# Binding a mixed hydrophobic and acidic surface on a sulfurylase

This site on a sulfurylase from Myxococcia poses a problem of mixed chemistry. Its helices and loops expose leucine, methionine, proline and tyrosine close to aspartate and glutamate. A binder has to cover the nonpolar groups without stripping water from a carboxylate and leaving it unpartnered.

The target sequence, which may be a single domain of the enzyme: MRTRRWLLGDLVIPQDILDDVDAHAREAYPGESCGLLSGPAGDPRAITSGRRVANLADRYHKLDPETYPRTSKDAYIIDGMLMQRALEDGDAGGVPVKVIYHSHCDCGAYFSKEDQLVAAPDGTPVLPVVYLVTSVRAGGVVDDHKLFVFKDGEWVEGPFLVADRPSMM

The starting binder, a nanobody: QVQLVESGGGLVQAGGSLRLSCVVSGSVSSFYRMGWYRQAPGKQRELVAAIITKTITQYVDSVKGRFTISKDNAKKTVYLQMNSLKPEDTADYFCNLLDLDSPNGSVWGQGTQVTVSS

Folding the sequences together gives this model.
């Protein structure tokens, strides 16, 4: 039986992966970016890969604005088939998805009521992941990152470190 | 329209087993969680078990080791195998589908009664 200890946070995110998260946030600005971070199940703290995904918020808003009143300026939507396959493949391959990341545009890196409702619509998290929020401002200025974990019935900031990967010769 | 039909409830002696089934009909998105909730008289509805994938499941502590949730994608059916049943498991059991791509994507079945006699 595998333990999903990354739900406590305490992750080590390689600098190059975080740099790509930031680049993605700058490229998507003034819309929100989103994506996935994964790492080996056997090392709960490790992140070894990142995957940018398309934010479908603008598309869904255009097709059905009553159901999806928000756009990419203040929301993100990940394709459901993509998300289910990523979860299944990660678990089967021993490199589960551990983090869903997204950016906030022109505001801080906080876990909004809307973010919390998406993550835990009935008050309990539906996915075995933690959430990384990046703050990006006009001019491509990334000025904060925060990791959010569910602890004792609440979403709180959890610990993480940024580090270089070990060199390969 | 998505509809959920539960079956498999009934009366059973303590220590016995039941298997609940929930058949999903209609068109559903690619990304959803199936779950079983229960409600005993005078109590609030509580999550019993939920499943997104074969490896992503949740259980309330009181049923761990006794209940198993599973799904058959080909039959669009979710199961709850309930073993070592206790009188405190007596409740109406409800199947739930939560569409994870929709802010209001929760669908409920009508429920099936489970009664565990001592």
């Amino acid at each position: 039986m595998r333990t999903r200890r990354w739900l406590l946070g305490d992750l080590v995110i390689p600098q190059d992966i975080l740099d790509d998260v930031d680049a993605h946030a700058r490229e998507a600005y003034p819309g929100e970016s989103c994506g996935l971070l994964s790492g080996p199940a056997g090392d709960p703290r490790a992140i070894t890969s990142g995957r940018r995904v398309a934010n479908l918020a603008d598309r869904y808003h255009k097709l059905d604005p009553e159901t999806y009143p928000r756009t990419s300026k203040d929301a993100y939507i990940i394709d459901g088939m993509l998300m289910q396959r990523a979860l299944e493949d990660g678990d089967a391959g021993g490199v589960p998805v551990k983090v869903i990341y997204h950016s906030h545009c022109d505001c801080g890196a906080y876990f909004s009521k809307e973010d919390q409702l998406v993550a835990a619509p009935d008050g309990t998290p539906v996915l075995p992941v933690v959430y990384l929020v990046t703050s990006v401002r006009a001019g491509g200025v990334v000025d904060d990152h925060k990791l959010f974990v569910f602890k004792d019935g609440e979403w709180v900031e959890g610990p993480f470190l940024v580090a270089d990967r070990p060199s390969m010769m | 329209q998505v509809q959920l039909v539960e079956s498999g409830g009934g009366l059973v002696q303590a220590g016995g087993s039941l298997r609940l089934s929930c058949v999903v009909s209609g068109s559903v998105s690619s990304f959803y969680r199936m779950g079983w909730y229960r409600q005993a008289p005078g109590k609030q509805r509580e999550l019993v078990a939920a499943i997104i994938t074969k490896t992503i499941t949740q259980y309330v502590d009181s049923v761990k080791g006794r209940f198993t949730i599973s799904k058959d994608n080909a039959k669009k059916t979710v199961y709850l195998q309930m073993n070592s049943l206790k009188p405190e498991d007596t409740a109406d059991y409800f199947c739930n589908l939560l569409d994870l791509d929709s802010p209001n994507g929760s669908v409920w079945g009508q429920g099936t009664q489970v009664t565990v006699s001592s």

Residues are numbered sequentially along each chain, not by an antibody scheme. Every structure and outcome here comes from a model's prediction, and none from an experiment.

At the start, the binder's CDR1 rests F31 against target G80, M83, Q84, L87 and L127, while binder R33 and framework Y37 engage target D122. CDR2 meets target L87, E88 and D91, and CDR3 reaches the target loops around Y68 and P121. Each step makes one or more swaps in the parent, the best design so far.

## The acidic loop around target D122

Step 1 makes N104R and S106R in CDR3, and the predicted result is a tighter binder. Neither original side chain holds a steady contact. R106 now forms a salt bridge with target D122, while R104 has no lasting partner yet. The bridge is the likeliest explanation, although the swaps are not tested apart and extra positive charge may suit this acidic surface generally. Both carry forward.

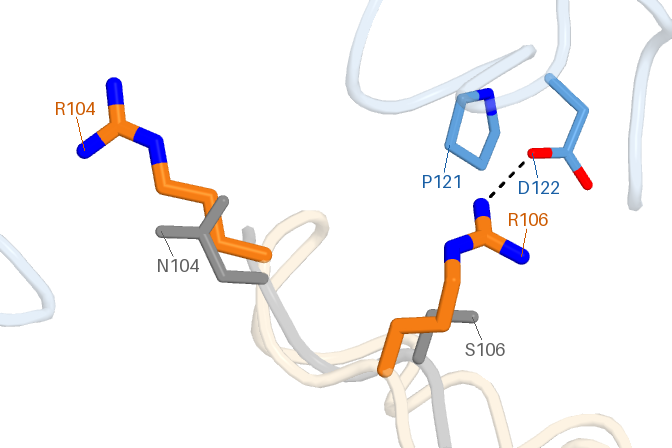
Binder swaps S106R and N104R are shown with target P121 and D122, with old side chains gray, new ones orange and target residues blue. Dashes in these pictures mark polar contacts in a single prediction; the text follows the consensus of the predictions, so the two can differ.

With R33N installed in CDR1, step 2 is expected to give a far inferior binder. In the parent, R33 pairs with target D122 and lies against target V126. Asparagine is shorter and neutral, and the variant cannot be placed reliably on the target. R106 apparently cannot stand in for R33, so the parent stays.

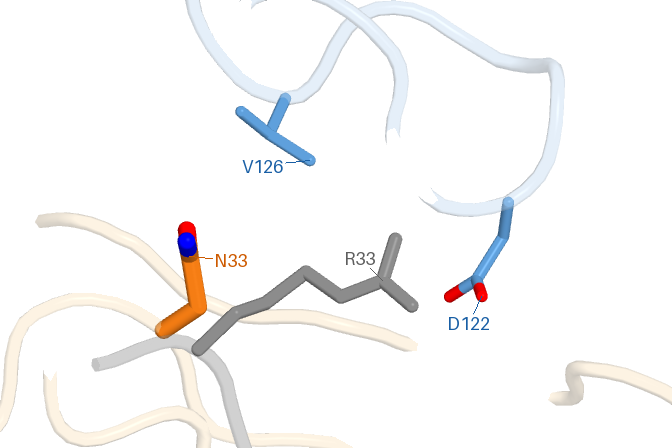
Binder swap R33N is shown with target D122 and V126.

## CDR2 and the target helix bearing D91

Step 3 sets the T55R and Y59I variant against the parent, and the variant is predicted to bind much more weakly. Binder T55 nestles against target D91 and hydrogen-bonds to it, while its backbone bonds to target R4. Binder Y59 has no regular contact. Arginine might seem a good partner for D91, but it also brings bulk and positive charge near R4. No dependable complex emerges to show which swap is at fault, and both are dropped.

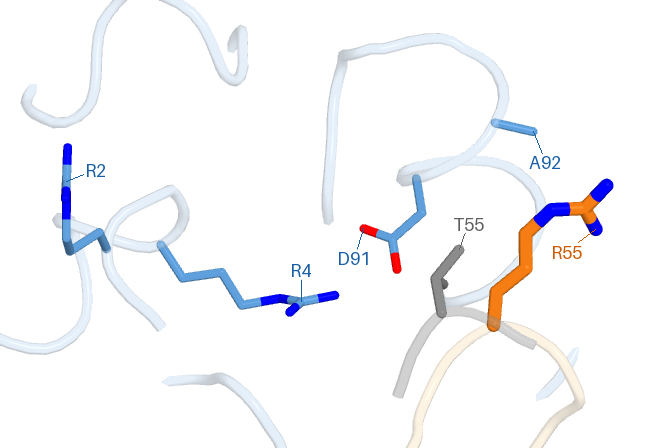
Binder swap T55R is shown with target R2, R4, D91 and A92.

In step 4, T53Y with D101L seems to diminish predicted affinity sharply. Binder T53 sits against target E88, and binder D101 only grazes target Y60, Y68, I78 and G80. The variant's binding mode is uncertain. A tyrosine ring may be too large for the space beside the helix, though the leucine could contribute. Neither is kept.

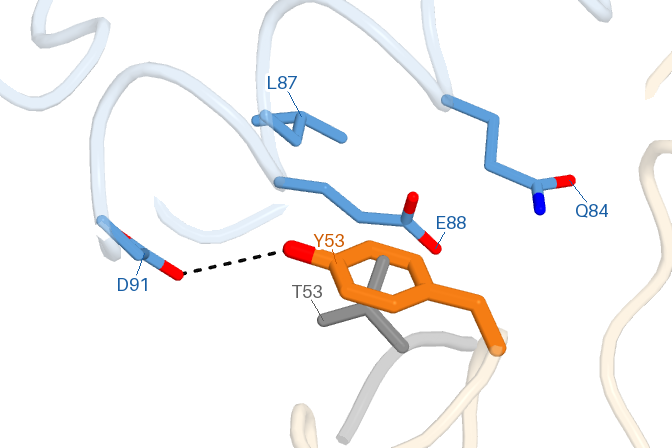
Binder swap T53Y is shown with target Q84, L87, E88 and D91.

In silico, I56F with R106W, step 5, should greatly lower affinity. Binder I56 fits against target L87 and P128, where a rigid ring may fit poorly, and tryptophan cannot reproduce the salt bridge from R106 to target D122. Either change could explain why the model finds no convincing complex. The parent stands.

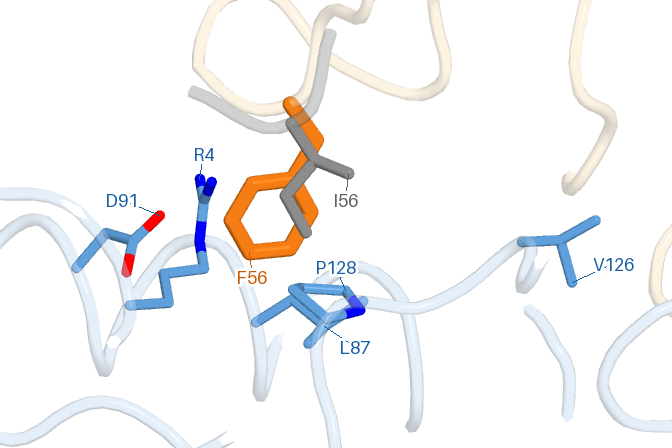
Binder swap I56F is shown with target R4, L87, D91, V126 and P128.

## The nonpolar surfaces around target Y60 and L87

Step 6, D101V alone, likely makes the binder tighter than its parent, according to the model. The aspartate only skims target Y60, Y68, I78 and G80, whereas valine settles against Y60. A carboxylate is costly to desolvate among such uncharged neighbours, so the gain plausibly comes from removing that charge as well as adding nonpolar contact. V101 joins the parent.

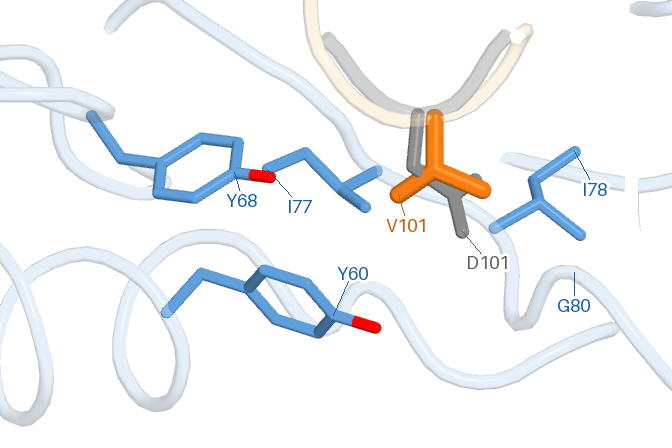
Binder swap D101V is shown with target Y60, Y68, I77, I78 and G80.

With I56T, L98D and P103R installed, step 7 is predicted to prove far inferior. Binder T56 keeps target P128 but loses L87, and binder D98 gives up target P121 and merely brushes V126. Binder R103 leaves target Y68 for a salt bridge with E114 and contact with V118, and binder R104 gains a hydrogen bond to target T67.

Meanwhile, binder R33 loses its bridge to target D122, and binder S30 its hydrogen bond to the target M81 backbone. The new contacts apparently cannot repay these losses, and the swaps are discarded.

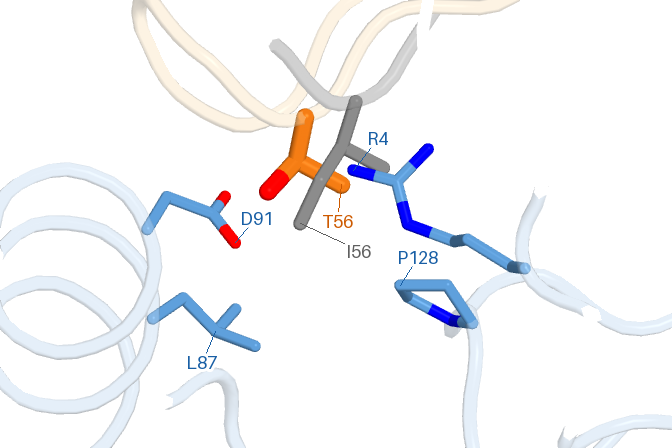
Binder swap I56T is shown with target R4, L87, D91 and P128.

Step 8 compares F31L, T55E and I56Y with the parent, and modelled binding is much weaker. Binder L31 no longer reaches target L87 or L127. Binder E55 gains a salt bridge with target R2 but puts negative charge beside target D91. Binder Y56 spreads onto target R4 and D91, and binder Q58 gains a hydrogen bond to the target P125 backbone. Lost burial and charge repulsion probably outweigh these additions, so the parent remains.

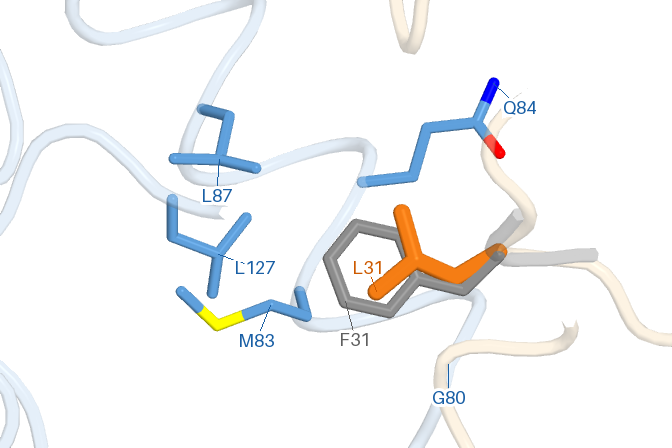
Binder swap F31L is shown with target G80, M83, Q84, L87 and L127.

In step 9, I52V with V101L seems to leave computed affinity about intact. Binder V52 loses the backbone hydrogen bond that I52 makes to target Q84. Binder L101 keeps target Y60 and adds G80, while binder P103 shifts from target Y68 to L117. Small gains and losses may cancel between these conservative swaps, and neither is adopted.

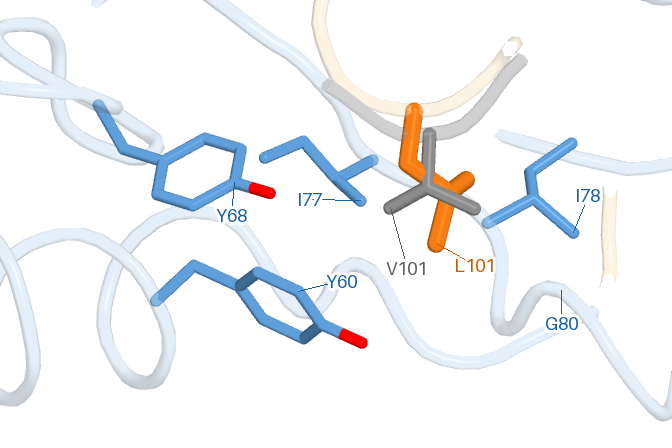
Binder swap V101L is shown with target Y60, Y68, I77, I78 and G80.

## The target helix around Q84 and its neighbouring loops

Step 10, T53S with R106S, should lower affinity steeply in silico. Serine at binder position 53 still touches target E88, but serine at 106 loses the salt bridge to target D122. This supports the reading of step 1, although the missing methyl group of T53 may also matter. The parent keeps both residues.

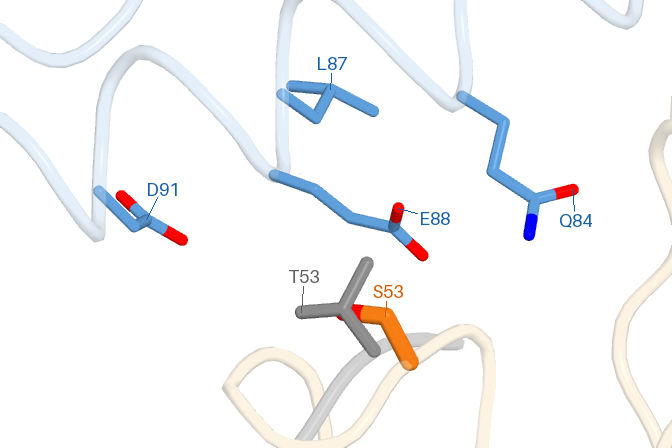
Binder swap T53S is shown with target Q84, L87, E88 and D91.

Step 11 combines F31L with P103Y, giving what is predicted to be a looser binder. Binder Y103 trades target Y68 for V118 and P121, hydrogen-bonding to the V118 backbone, and binder V101 picks up Y68. Yet L31 again falls short of target L87 and L127. The repeated loss suggests that the phenylalanine's reach matters, though F31L is never tested alone. Both swaps are set aside.

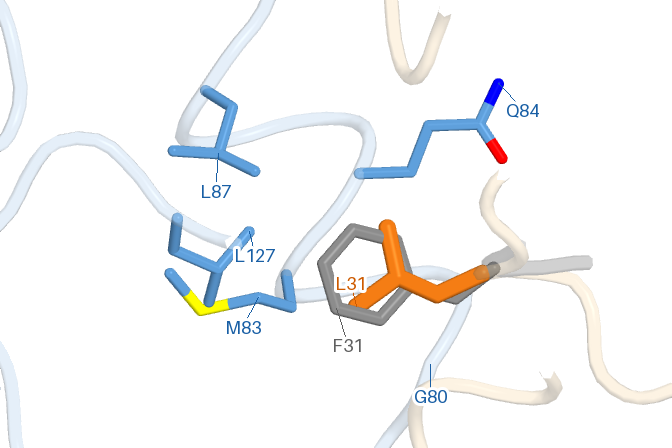
Binder swap F31L appears beside target G80, M83, Q84, L87 and L127.

With I52N, T57M and L98V, step 12 is expected to yield a much poorer binder. Binder position 52 exchanges its backbone bond to target Q84 for a hydrogen bond to the target V126 backbone. Binder M57, like the threonine it replaces, finds no steady partner. Binder V98 retains target P121, and binder P103 loses target Y68. A polar amide may be costly beside target V126 and L127, but the contacts do not clearly explain so large a drop. The parent is unchanged.

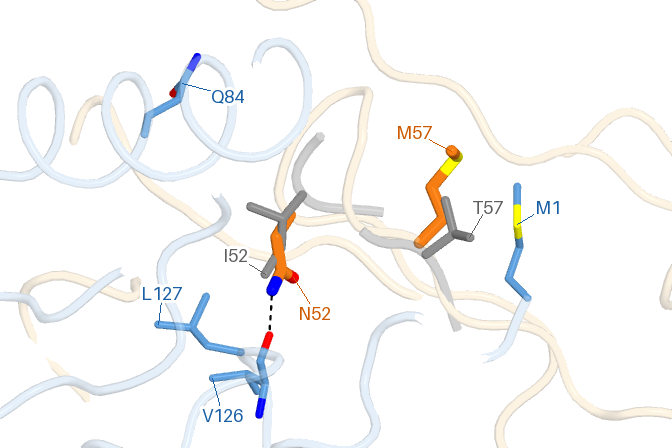
Binder swaps I52N and T57M are shown with target M1, Q84, V126 and L127.

Against the parent, the I52T and V101S variant of step 13 is predicted to bind far more weakly. No trustworthy arrangement is found to compare with the parent's contacts to target Q84 and Y60. Both swaps replace hydrocarbon with a smaller, hydroxyl-bearing side chain, which probably covers nonpolar surface less well. Neither carries forward.

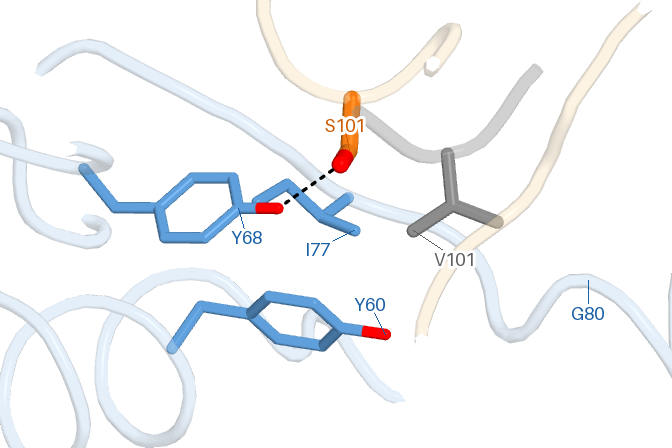
Binder swap V101S is shown with target Y60, Y68, I77 and G80.

In step 14, S30Y, F31N and T55D seem to cut modelled affinity severely. In the parent, S30 lies against target M81 and bonds to its backbone, where tyrosine may crowd. F31N removes the ring that covers the helix, and T55D would bring a carboxylate near target D91. With no reliable structure, the blame cannot be divided, and all are dropped.

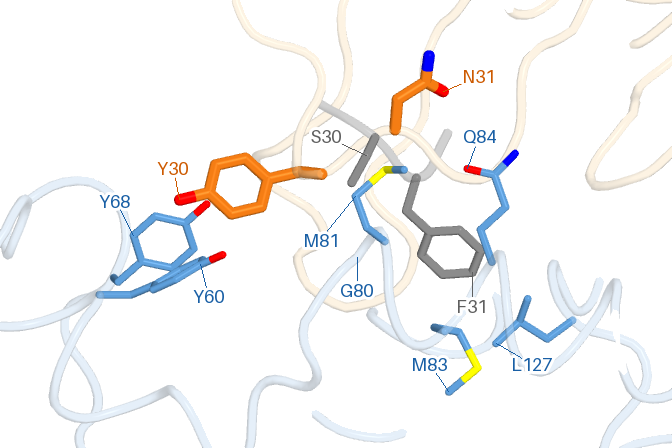
Binder swaps F31N and S30Y are shown with target residues including G80, M81, M83, Q84 and L127.

By computation, I52Y alone, step 15, should greatly reduce affinity. The parent's I52 bonds to target Q84 through its backbone, which tyrosine could also do in principle, yet the variant has no well-defined placement. The side chain therefore seems to matter, perhaps because a large ring crowds the interface or reshapes CDR2. Isoleucine stays.

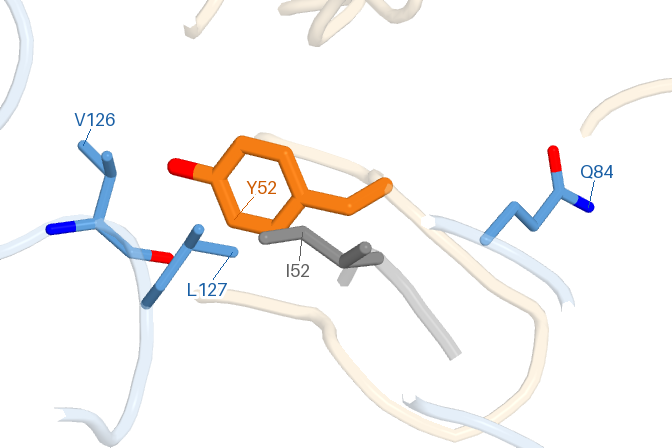
Binder swap I52Y is shown with target Q84, V126 and L127.

## CDR3 between target Y68 and V118

Step 16, K54E with S102N, likely makes the binder tighter in the model. Binder position 54 has no steady contact before or after. Binder N102 rests on target T67 and Y68, which serine only brushes, and binder P103 moves from Y68 onto target L117, V118 and P121. Binder R33 loses its contact with target V126. Better seating of CDR3 is a reasonable explanation, though an indirect effect of K54E is possible. Both enter the parent.

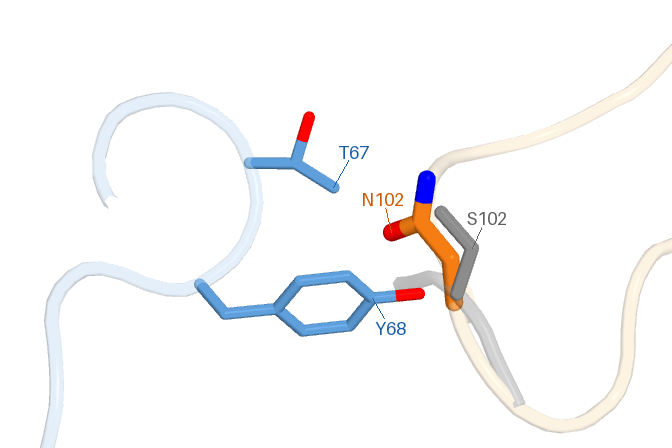
Binder swap S102N is shown with target T67 and Y68.

With S29P, P103V and G105R installed, step 17 is predicted to give a superior binder. Binder V103 covers the same target residues as proline, and positions 29 and 105 remain without steady partners. Binder S30 gains contact with target G80 but loses its hydrogen bond to M81. Binder I52 loses its bond to target Q84, and binder L98 its contact with target P121. These contacts do not explain the gain, which may reflect loop conformation or overall charge. All the swaps are kept.

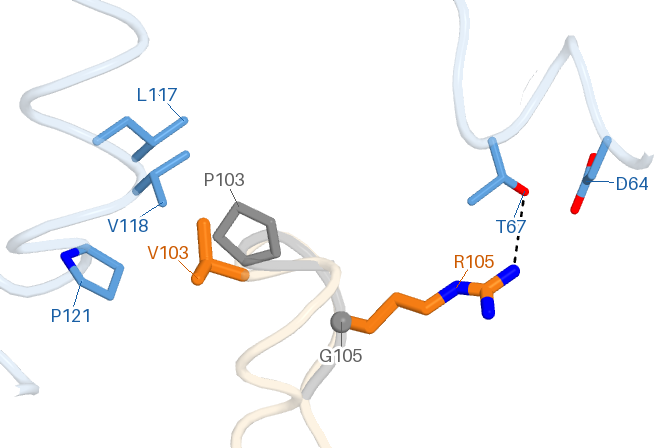
Binder swaps P103V and G105R are shown with target D64, T67, L117, V118 and P121.

## The whole interface

The design from step 17 is the best overall, carrying S29P, K54E, D101V, S102N, P103V, N104R, G105R and S106R. It is predicted to bind far better than the start, and its interface is modelled with confidence.

Its sequence: QVQLVESGGGLVQAGGSLRLSCVVSGSVPSFYRMGWYRQAPGKQRELVAAIITETITQYVDSVKGRFTISKDNAKKTVYLQMNSLKPEDTADYFCNLLDLVNVRRRVWGQGTQVTVSS

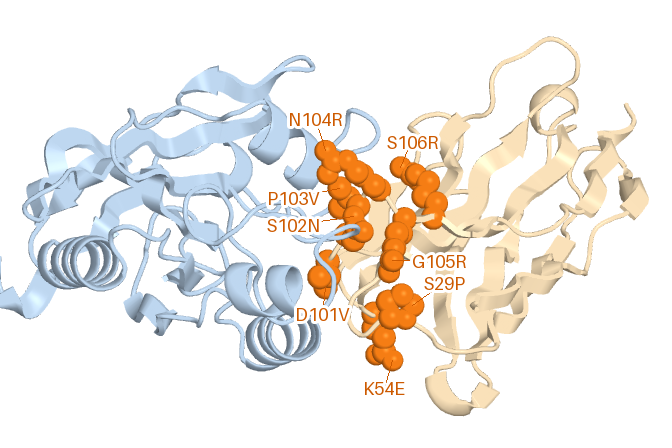
The final complex shows the target in pale blue and the binder in pale orange, with side chains that differ from the start as orange spheres.

The predictions favor positive charge facing target D122, supplied by binder R33 and R106 and supported by a hydrogen bond from Y37. In the final complex, binder R104 also pairs with target E114.

On the nonpolar surfaces, they favor an aromatic F31 reaching target L87 and L127, with aliphatic side chains around it: binder I56 on target L87 and P128, L100 on target V126, V101 on target Y60, and V103 on target L117, V118 and P121. Binder position 52 also fares best when aliphatic. Compact polar residues suit the remaining contacts, with binder S30 at target M81, T53 at target E88, T55 at target D91 and N102 at target Y68.

The predictions argue against removing either arginine at target D122, shrinking binder F31, putting bulky side chains at binder positions 52, 53 or 55, and placing acids at 55 or 101. Much of this advice rests on combined swaps. The most direct evidence supports keeping R33, avoiding tyrosine at 52 and giving position 101 a nonpolar side chain.